Nanobody variants against a Chitinimonas barstar domain

The binder, a nanobody, covers a loop and the neighbouring helical surface of a barstar (barnase inhibitor) domain-containing protein from Chitinimonas. This patch mixes acidic, aromatic and aliphatic side chains.

Target sequence: MPLIRIEFVNVSQVEDFYEQLEGQLELDYEMGHSLDAVYDVLTDTEGTIELVWHDAGFSRVALGDWFLRVMDVLNIVSTERDDLTVTLD

Starting nanobody: EVQLVESGGGVVQPGGSLRLSCAASGFKIMGYKMEWVRQAPGKGPEWVSSIRGGNGRTLYADSVKGRFTISRDNSKNTLYLQMNSLRPEDTALYYCARGYGFTDFFRDNPYDYSSQGTLVTVSS

Predicted starting complex, target first:
């Protein structure tokens, strides 16, 4: 199975997250900019996913509550598949 | 500007069929979870069916499983609900909605845009 590495860099607004995620998944359709869409694409992606969020502390401050909400989504996906890892640097 | 415009409601006898359409503009429906919701007179909203963004997997309320089919045509940016074997208790205002947030996928389906609704009346 493929290894898919997703790296977030300089995420300071919600749109940065969606654009970086979409840009690294090679989708054949336009991803929605919603947390439901994040769940959909991560549960639909085949292969091992390594997600690295660089400078996550600064992103948490910049994104506020939305950061906690997206982390909830990532946690739920991690319980539904055993080949997703999330690293906060 | 995001818009959802539904059509296809009407009056039908029990056992009949109707097909609802929901034309979307301002976004691509393939990227979003889309839903049908109904509201009977004097009642609160009741979730009917959802279709996921991407792969298009579907979910249905127990009350409509086997009778209703949600689908979409991405080239027309249009959502559909095929309603078969209609019953008087299916009488309601039906509207489509775009999912926005993240909640329990099977129970709580918040949305940011919805259509105005089309009335479906099932009576003998």
């Amino acid at each position: 199975m493929p290894l898919i590495r997703i790296e977030f860099v300089n995420v300071s607004q919600v749109e940065d997250f969606y654009e970086q995620l979409e840009g690294q998944l090679e989708l054949d359709y336009e991803m929605g900019h919603s947390l439901d869409a994040v769940y959909d694409v991560l549960t639909d992606t085949e292969g091992t996913i390594e997600l690295v969020w660089h400078d996550a502390g600064f992103s948490r401050v910049a994104l506020g509550d939305w950061f906690l909400r997206v982390m909830d989504v990532l946690n739920i996906v991690s319980t539904e598949r055993d080949d997703l890892t999330v690293t906060l640097d | 500007e995001v818009q959802l415009v539904e059509s296809g409601g009407g009056v039908v006898q029990p056992g009949g069929s109707l097909r609802l359409s929901c034309a979307a503009s301002g976004f691509k429906i393939m990227g979003y979870k889309m839903e049908w919701v109904r509201q009977a007179p004097g009642k609160g909203p009741e979730w009917v069916s959802s279709i996921r963004g991407g792969n298009g997997r579907t979910l249905y309320a127990d009350s409509v499983k086997g009778r209703f089919t949600i689908s979409r045509d991405n080239s027309k940016n249009t959502l559909y609900l095929q309603m078969n074997s209609l019953r008087p208790e299916d009488t309601a205002l039906y509207y489509c909605a775009r999912g926005y947030g993240f909640t329990d996928f099977f129970r709580d389906n918040p949305y940011d845009y919805s259509s105005q609704g089309t009335l479906v009346t099932v009576s003998s």

Every structure and outcome here reflects how a prediction model sees the interface, and none is a laboratory measurement. Numbering runs sequentially along each chain and follows no antibody scheme. Each round edits the parent sequence, the best nanobody so far, and is judged against it.

Round 1. What happens on changing Gly101 to Ile?

Result: The variant is predicted to bind far worse and is dropped. Gly101 grazes the target's Asp36 and Arg69, and with Ile the nanobody cannot be placed reliably. A branched side chain may not fit here.

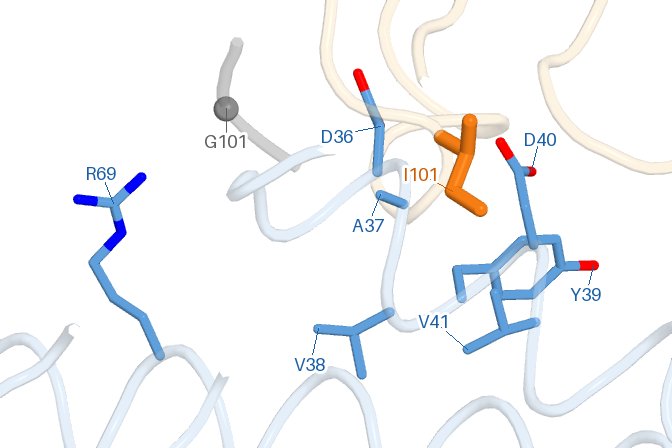
Gly101 to Ile on the parent's pose near target Asp36 and Arg69, with the old residue gray, the new orange and the target blue. These views use one predicted model apiece and draw its polar contacts as dashes; the text goes by what most predictions agree on, which may be fewer bonds.

Round 2. What about Arg52 to Leu, in CDR2, with Phe102 to Val?

Result: The pair comes out far behind in the prediction. Arg52 forms salt bridges with the target's Asp40 and Asp44, while Phe102 rests against its helical Tyr39, Val73 and Ile76. The edits remove a charge and a ring, but the modelled pose is uncertain and neither can be blamed alone.

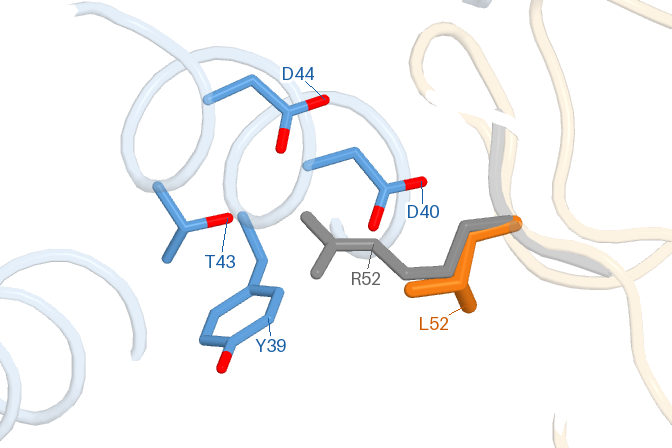
Arg52 to Leu on the parent's pose, with target Tyr39, Asp40, Thr43 and Asp44.

Round 3. How does Met30 to Gln, in CDR1, fare?

Result: It is predicted to boost binding and joins the parent sequence. Both side chains lie against target Tyr29. Elsewhere, binder Lys28 meets target Glu30, and binder Arg52 gains the target's Tyr39 while losing bonds to Thr43, Asp44 and the Asp40 backbone. A polar amide may suit this loop, though the contacts do not clearly explain the gain.

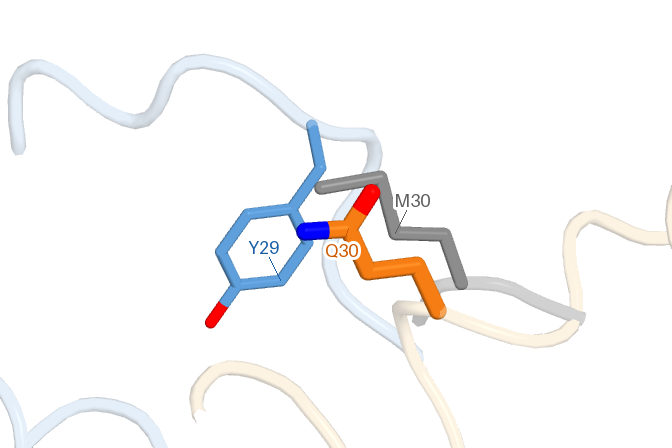
Met30 to Gln beside target Tyr29.

Round 4. What follows from Arg52 to Phe plus Gly99 to Leu?

Result: The predicted effect is strongly negative. Arg52 now pairs with the target's Asp36 and Asp40, and Gly99 skims its Ser34 and Asp36. No dependable pose emerges for the variant. Phe cannot form salt bridges and Leu may crowd the surface, so either could be responsible.

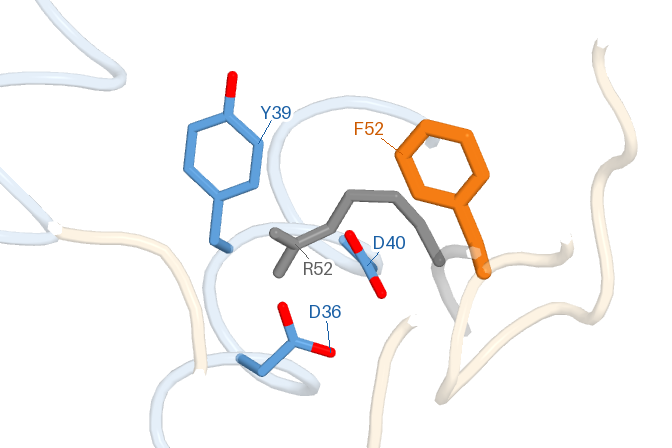
Arg52 to Phe, with target Asp36, Tyr39 and Asp40.

Round 5. What does Tyr32 to Ser do in CDR1?

Result: It is predicted to diminish binding sharply. Tyr32 covers Gly32 and Ser34 in the target's loop and hydrogen-bonds to the His33 backbone between them. Ser keeps a hydroxyl but is probably too short to do the same, and the nanobody's placement becomes uncertain.

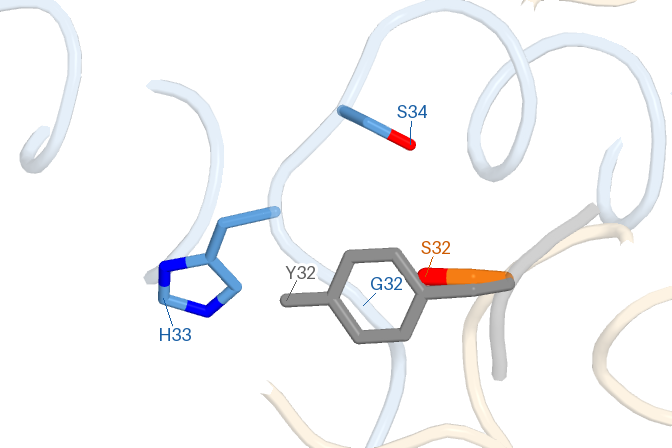
Tyr32 to Ser, with target Gly32, His33 and Ser34.

Round 6. How do Lys28 to His, in CDR1, and Gly99 to His fare together?

Result: They come out behind in the prediction. His28 keeps the lysine's contact with target Glu30 and adds a hydrogen bond, while His99 bonds to target Asp36, which glycine only brushes. Binder Arg52 also trades target Tyr39 for its earlier partners. These contacts do not explain the loss, but they show that extra hydrogen bonds need not improve a design.

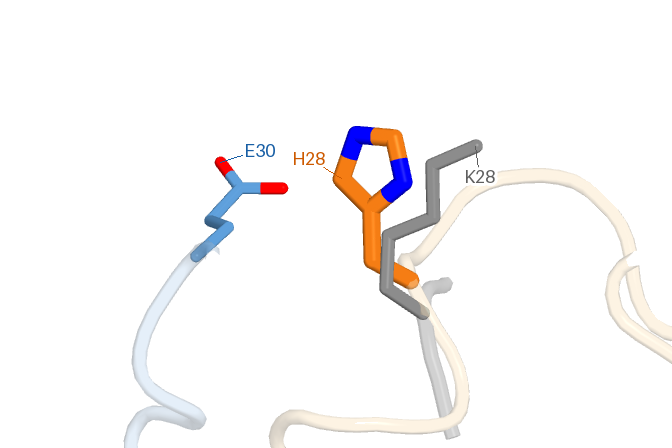
Lys28 to His beside target Glu30.

Round 7. What about Gly101 to Thr?

Result: This edit is predicted to be harmful. Where glycine lightly meets the target's Leu35 and Asp36, Thr bonds to Asp36 through both backbone and side chain. However, binder Lys33 stops packing against that aspartate, and binder Arg52 shifts as in round 6. Together with Ile, this suggests that a branched side chain here disturbs the surrounding fit.

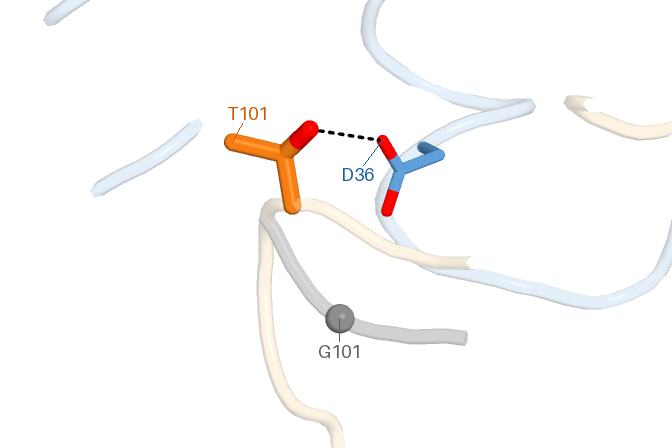
Gly101 to Thr beside target Asp36, with the parent laid onto the variant's pose.

Round 8. What is the effect of Arg52 to Asn?

Result: The nanobody is predicted to bind far worse, and it has no convincing pose. Asn is polar but short and neutral, so it presumably cannot replace the salt bridges to target Asp36 and Asp40. This single edit isolates the importance of position 52.

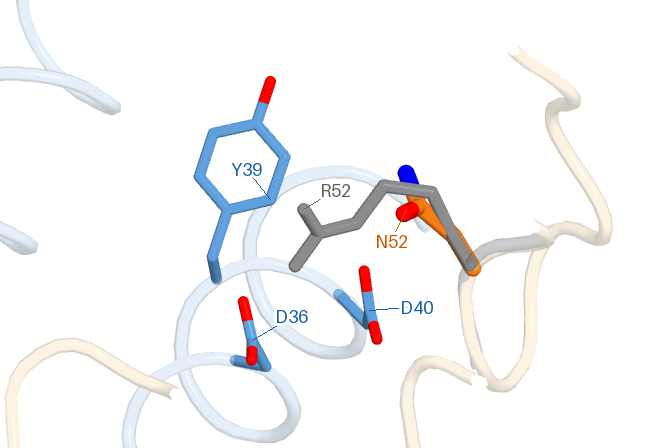
Arg52 to Asn on the parent's pose, with target Asp36, Tyr39 and Asp40.

Round 9. What if Tyr32 to Lys accompanies Arg52 to Tyr?

Result: The combination falls far behind in the prediction, with no trustworthy placement. It removes both the ring on the target's loop and the charge at its Asp36 and Asp40. Net charge is unchanged, which suggests that the location of each group matters.

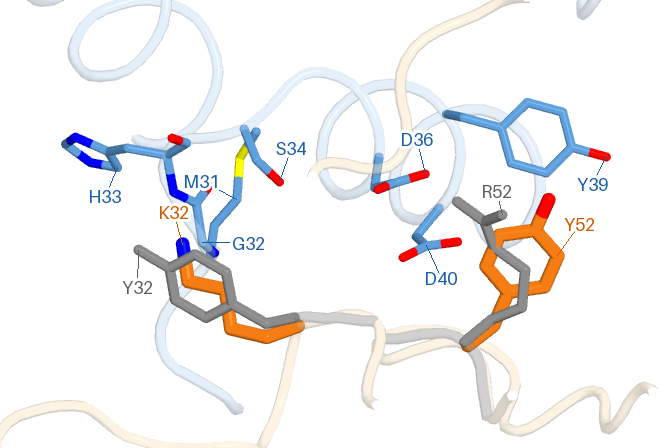
Tyr32 to Lys and Arg52 to Tyr on the parent's pose, with target Gly32, His33, Asp36 and Asp40.

Round 10. How does Gly54 to Arg, in CDR2, fare?

Result: The predicted effect is positive, and Arg54 joins Gln30 in the parent sequence. Glycine hardly reaches the target's Tyr29 and Asp44. Arg lies against Tyr29, bonds to Asp44 through its backbone and forms a salt bridge with target Asp28. These gains appear to outweigh binder Asn55 losing its hold on Asp44.

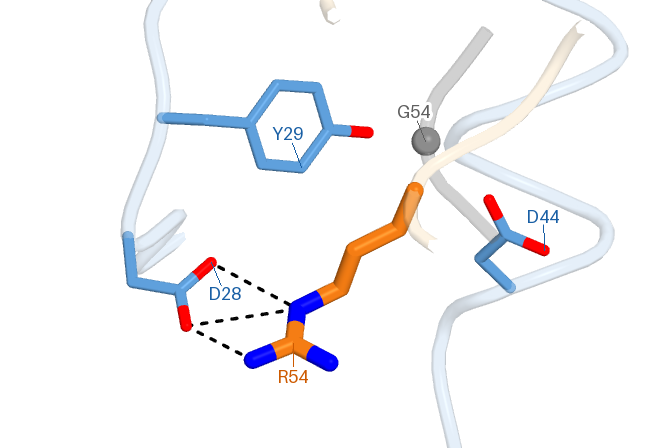
Gly54 to Arg, with target Asp28, Tyr29 and Asp44.

Round 11. What happens with Arg52 to His?

Result: It is predicted to be very harmful, and the complex is no longer modelled with confidence. His is shorter than Arg and mostly uncharged at neutral pH, so it is probably a poor partner for target Asp36 and Asp40.

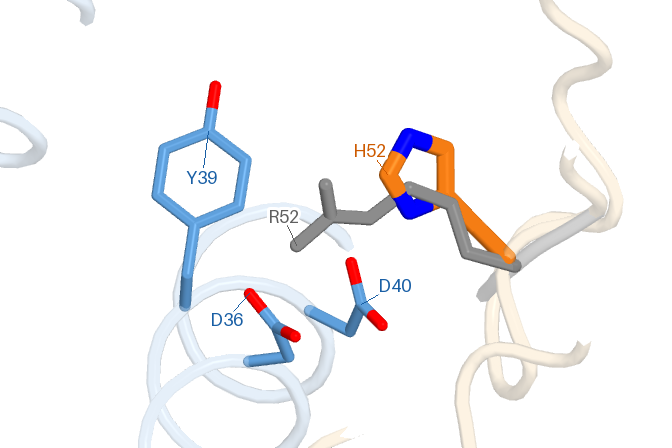
Arg52 to His on the parent's pose, with target Asp36, Tyr39 and Asp40.

Round 12. How does Arg52 to Tyr fare alone?

Result: It comes out far behind in the prediction, without a reliable pose. A phenol ring could in principle replace the arginine's packing against target Tyr39, but not its two salt bridges. Lost charge is an explanation that fits every replacement tried here.

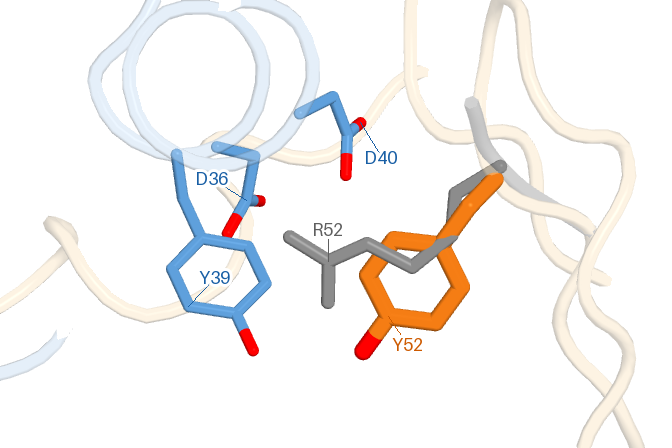
Arg52 to Tyr on the parent's pose, with target Asp36, Tyr39 and Asp40.

Round 13. What comes of Tyr100 to Gln with Phe102 to Tyr?

Result: The variant is predicted to bind better, and both edits enter the parent sequence. Tyr100 only skims the target, whereas the Gln100 backbone hydrogen-bonds to target Asp36 and to the backbone of target Leu35. The binder's Gly101 backbone also bonds to Asp36. Meanwhile, Phe102 sits against the target's Leu35, Asp36, Tyr39, Val73 and Ile76, but Tyr102 merely brushes that patch. Closer backbone pairing may outweigh the lost packing, although neither edit is tested alone.

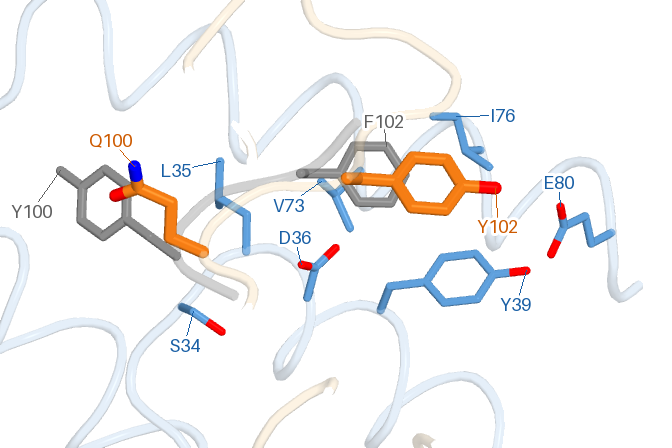
Tyr100 to Gln and Phe102 to Tyr, with target Leu35, Asp36, Tyr39, Val73 and Ile76.

Round 14. What does Arg54 to Phe do?

Result: It is predicted to diminish binding greatly. Phe keeps the contact with target Tyr29 and the backbone bond to target Asp44, but only leans on target Asp28, where Arg makes a salt bridge. A nonpolar ring against an unpaired carboxylate is the likely cost.

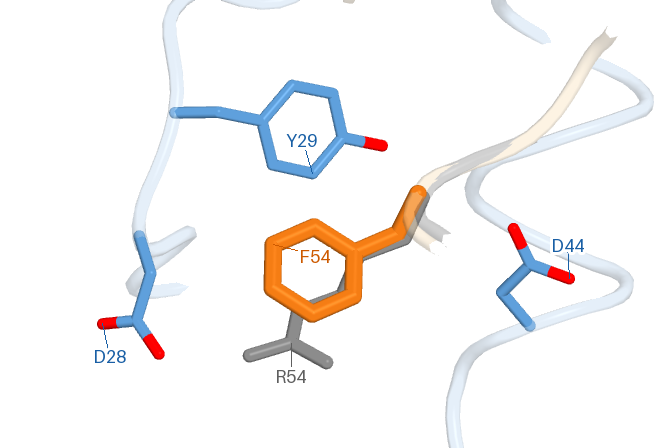
Arg54 to Phe, with target Asp28, Tyr29 and Asp44.

Round 15. What about Tyr32 to Pro with Phe105 to Tyr?

Result: The predicted effect is heavily negative, and the pose is left in doubt. Pro lacks the ring and hydroxyl that Tyr32 sets against the target's loop, while Phe105 has no consistent target contact in the parent sequence. Round 5 makes position 32 the likelier cause, but the edits are not separated.

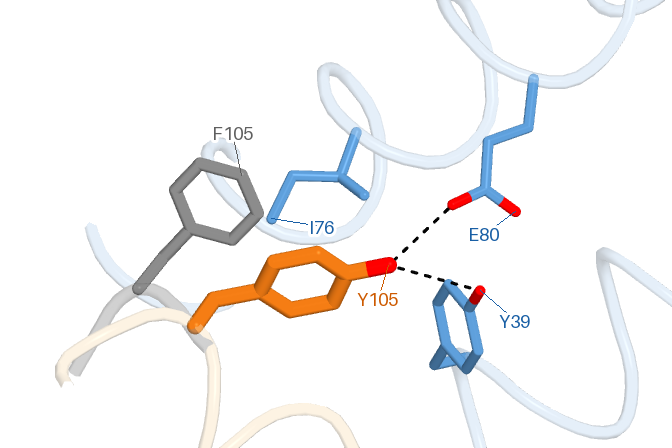
Phe105 to Tyr, with target Tyr39, Ile76 and Glu80.

Round 16. How does Lys33 to Tyr, in CDR1, fare?

Result: This variant is predicted to bind far worse. Tyr still touches target Asp36 but loses the lysine's salt bridge, and binder Gln100 loses its backbone bond to target Leu35. The charge pair may help hold the neighbouring contacts in place.

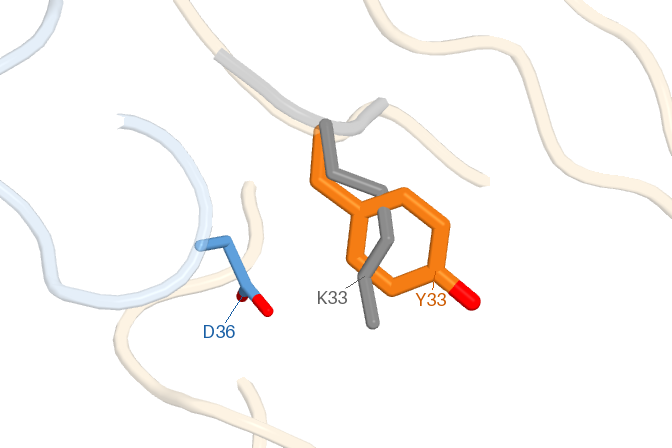
Lys33 to Tyr beside target Asp36.

The best design overall comes from round 13 and carries Met30 to Gln, Gly54 to Arg, Tyr100 to Gln and Phe102 to Tyr. It is predicted to bind far better than the starting nanobody, with a confidently modelled interface.

Final sequence: EVQLVESGGGVVQPGGSLRLSCAASGFKIQGYKMEWVRQAPGKGPEWVSSIRGRNGRTLYADSVKGRFTISRDNSKNTLYLQMNSLRPEDTALYYCARGQGYTDFFRDNPYDYSSQGTLVTVSS

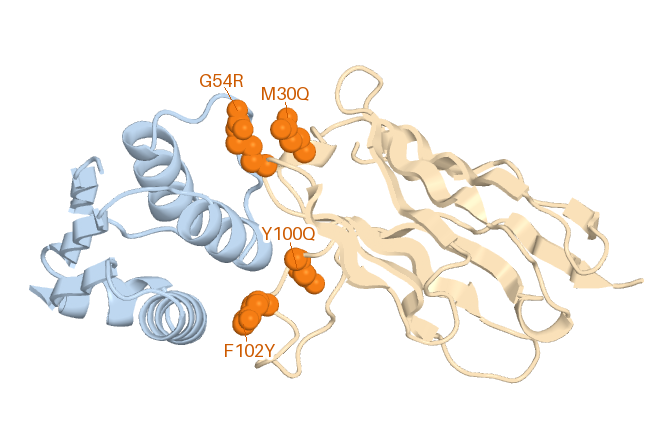
The final complex, with the target pale blue, the binder pale orange and side chains that differ from the start as orange spheres.

What does this target want from a binder? The predictions favor long, positive side chains placed against its aspartates. Binder Lys33 pairs with target Asp36, Arg52 with Asp36 and Asp40, and Arg54 with Asp28. Binder Arg57, never edited, pairs with target Asp40 and Asp44. Along the target's loop, the predictions favor the binder's aromatic Tyr32, beside a backbone bond from Gly31, and Gln over Met at position 30. They also favor Gln100 with Tyr102, and glycines at 99 and 101, which probably let the binder's backbone approach target Leu35 and Asp36. They argue against neutral replacements at binder positions 33, 52 and 54, losing the ring at 32, and adding bulk at 101 or, less certainly, at 99.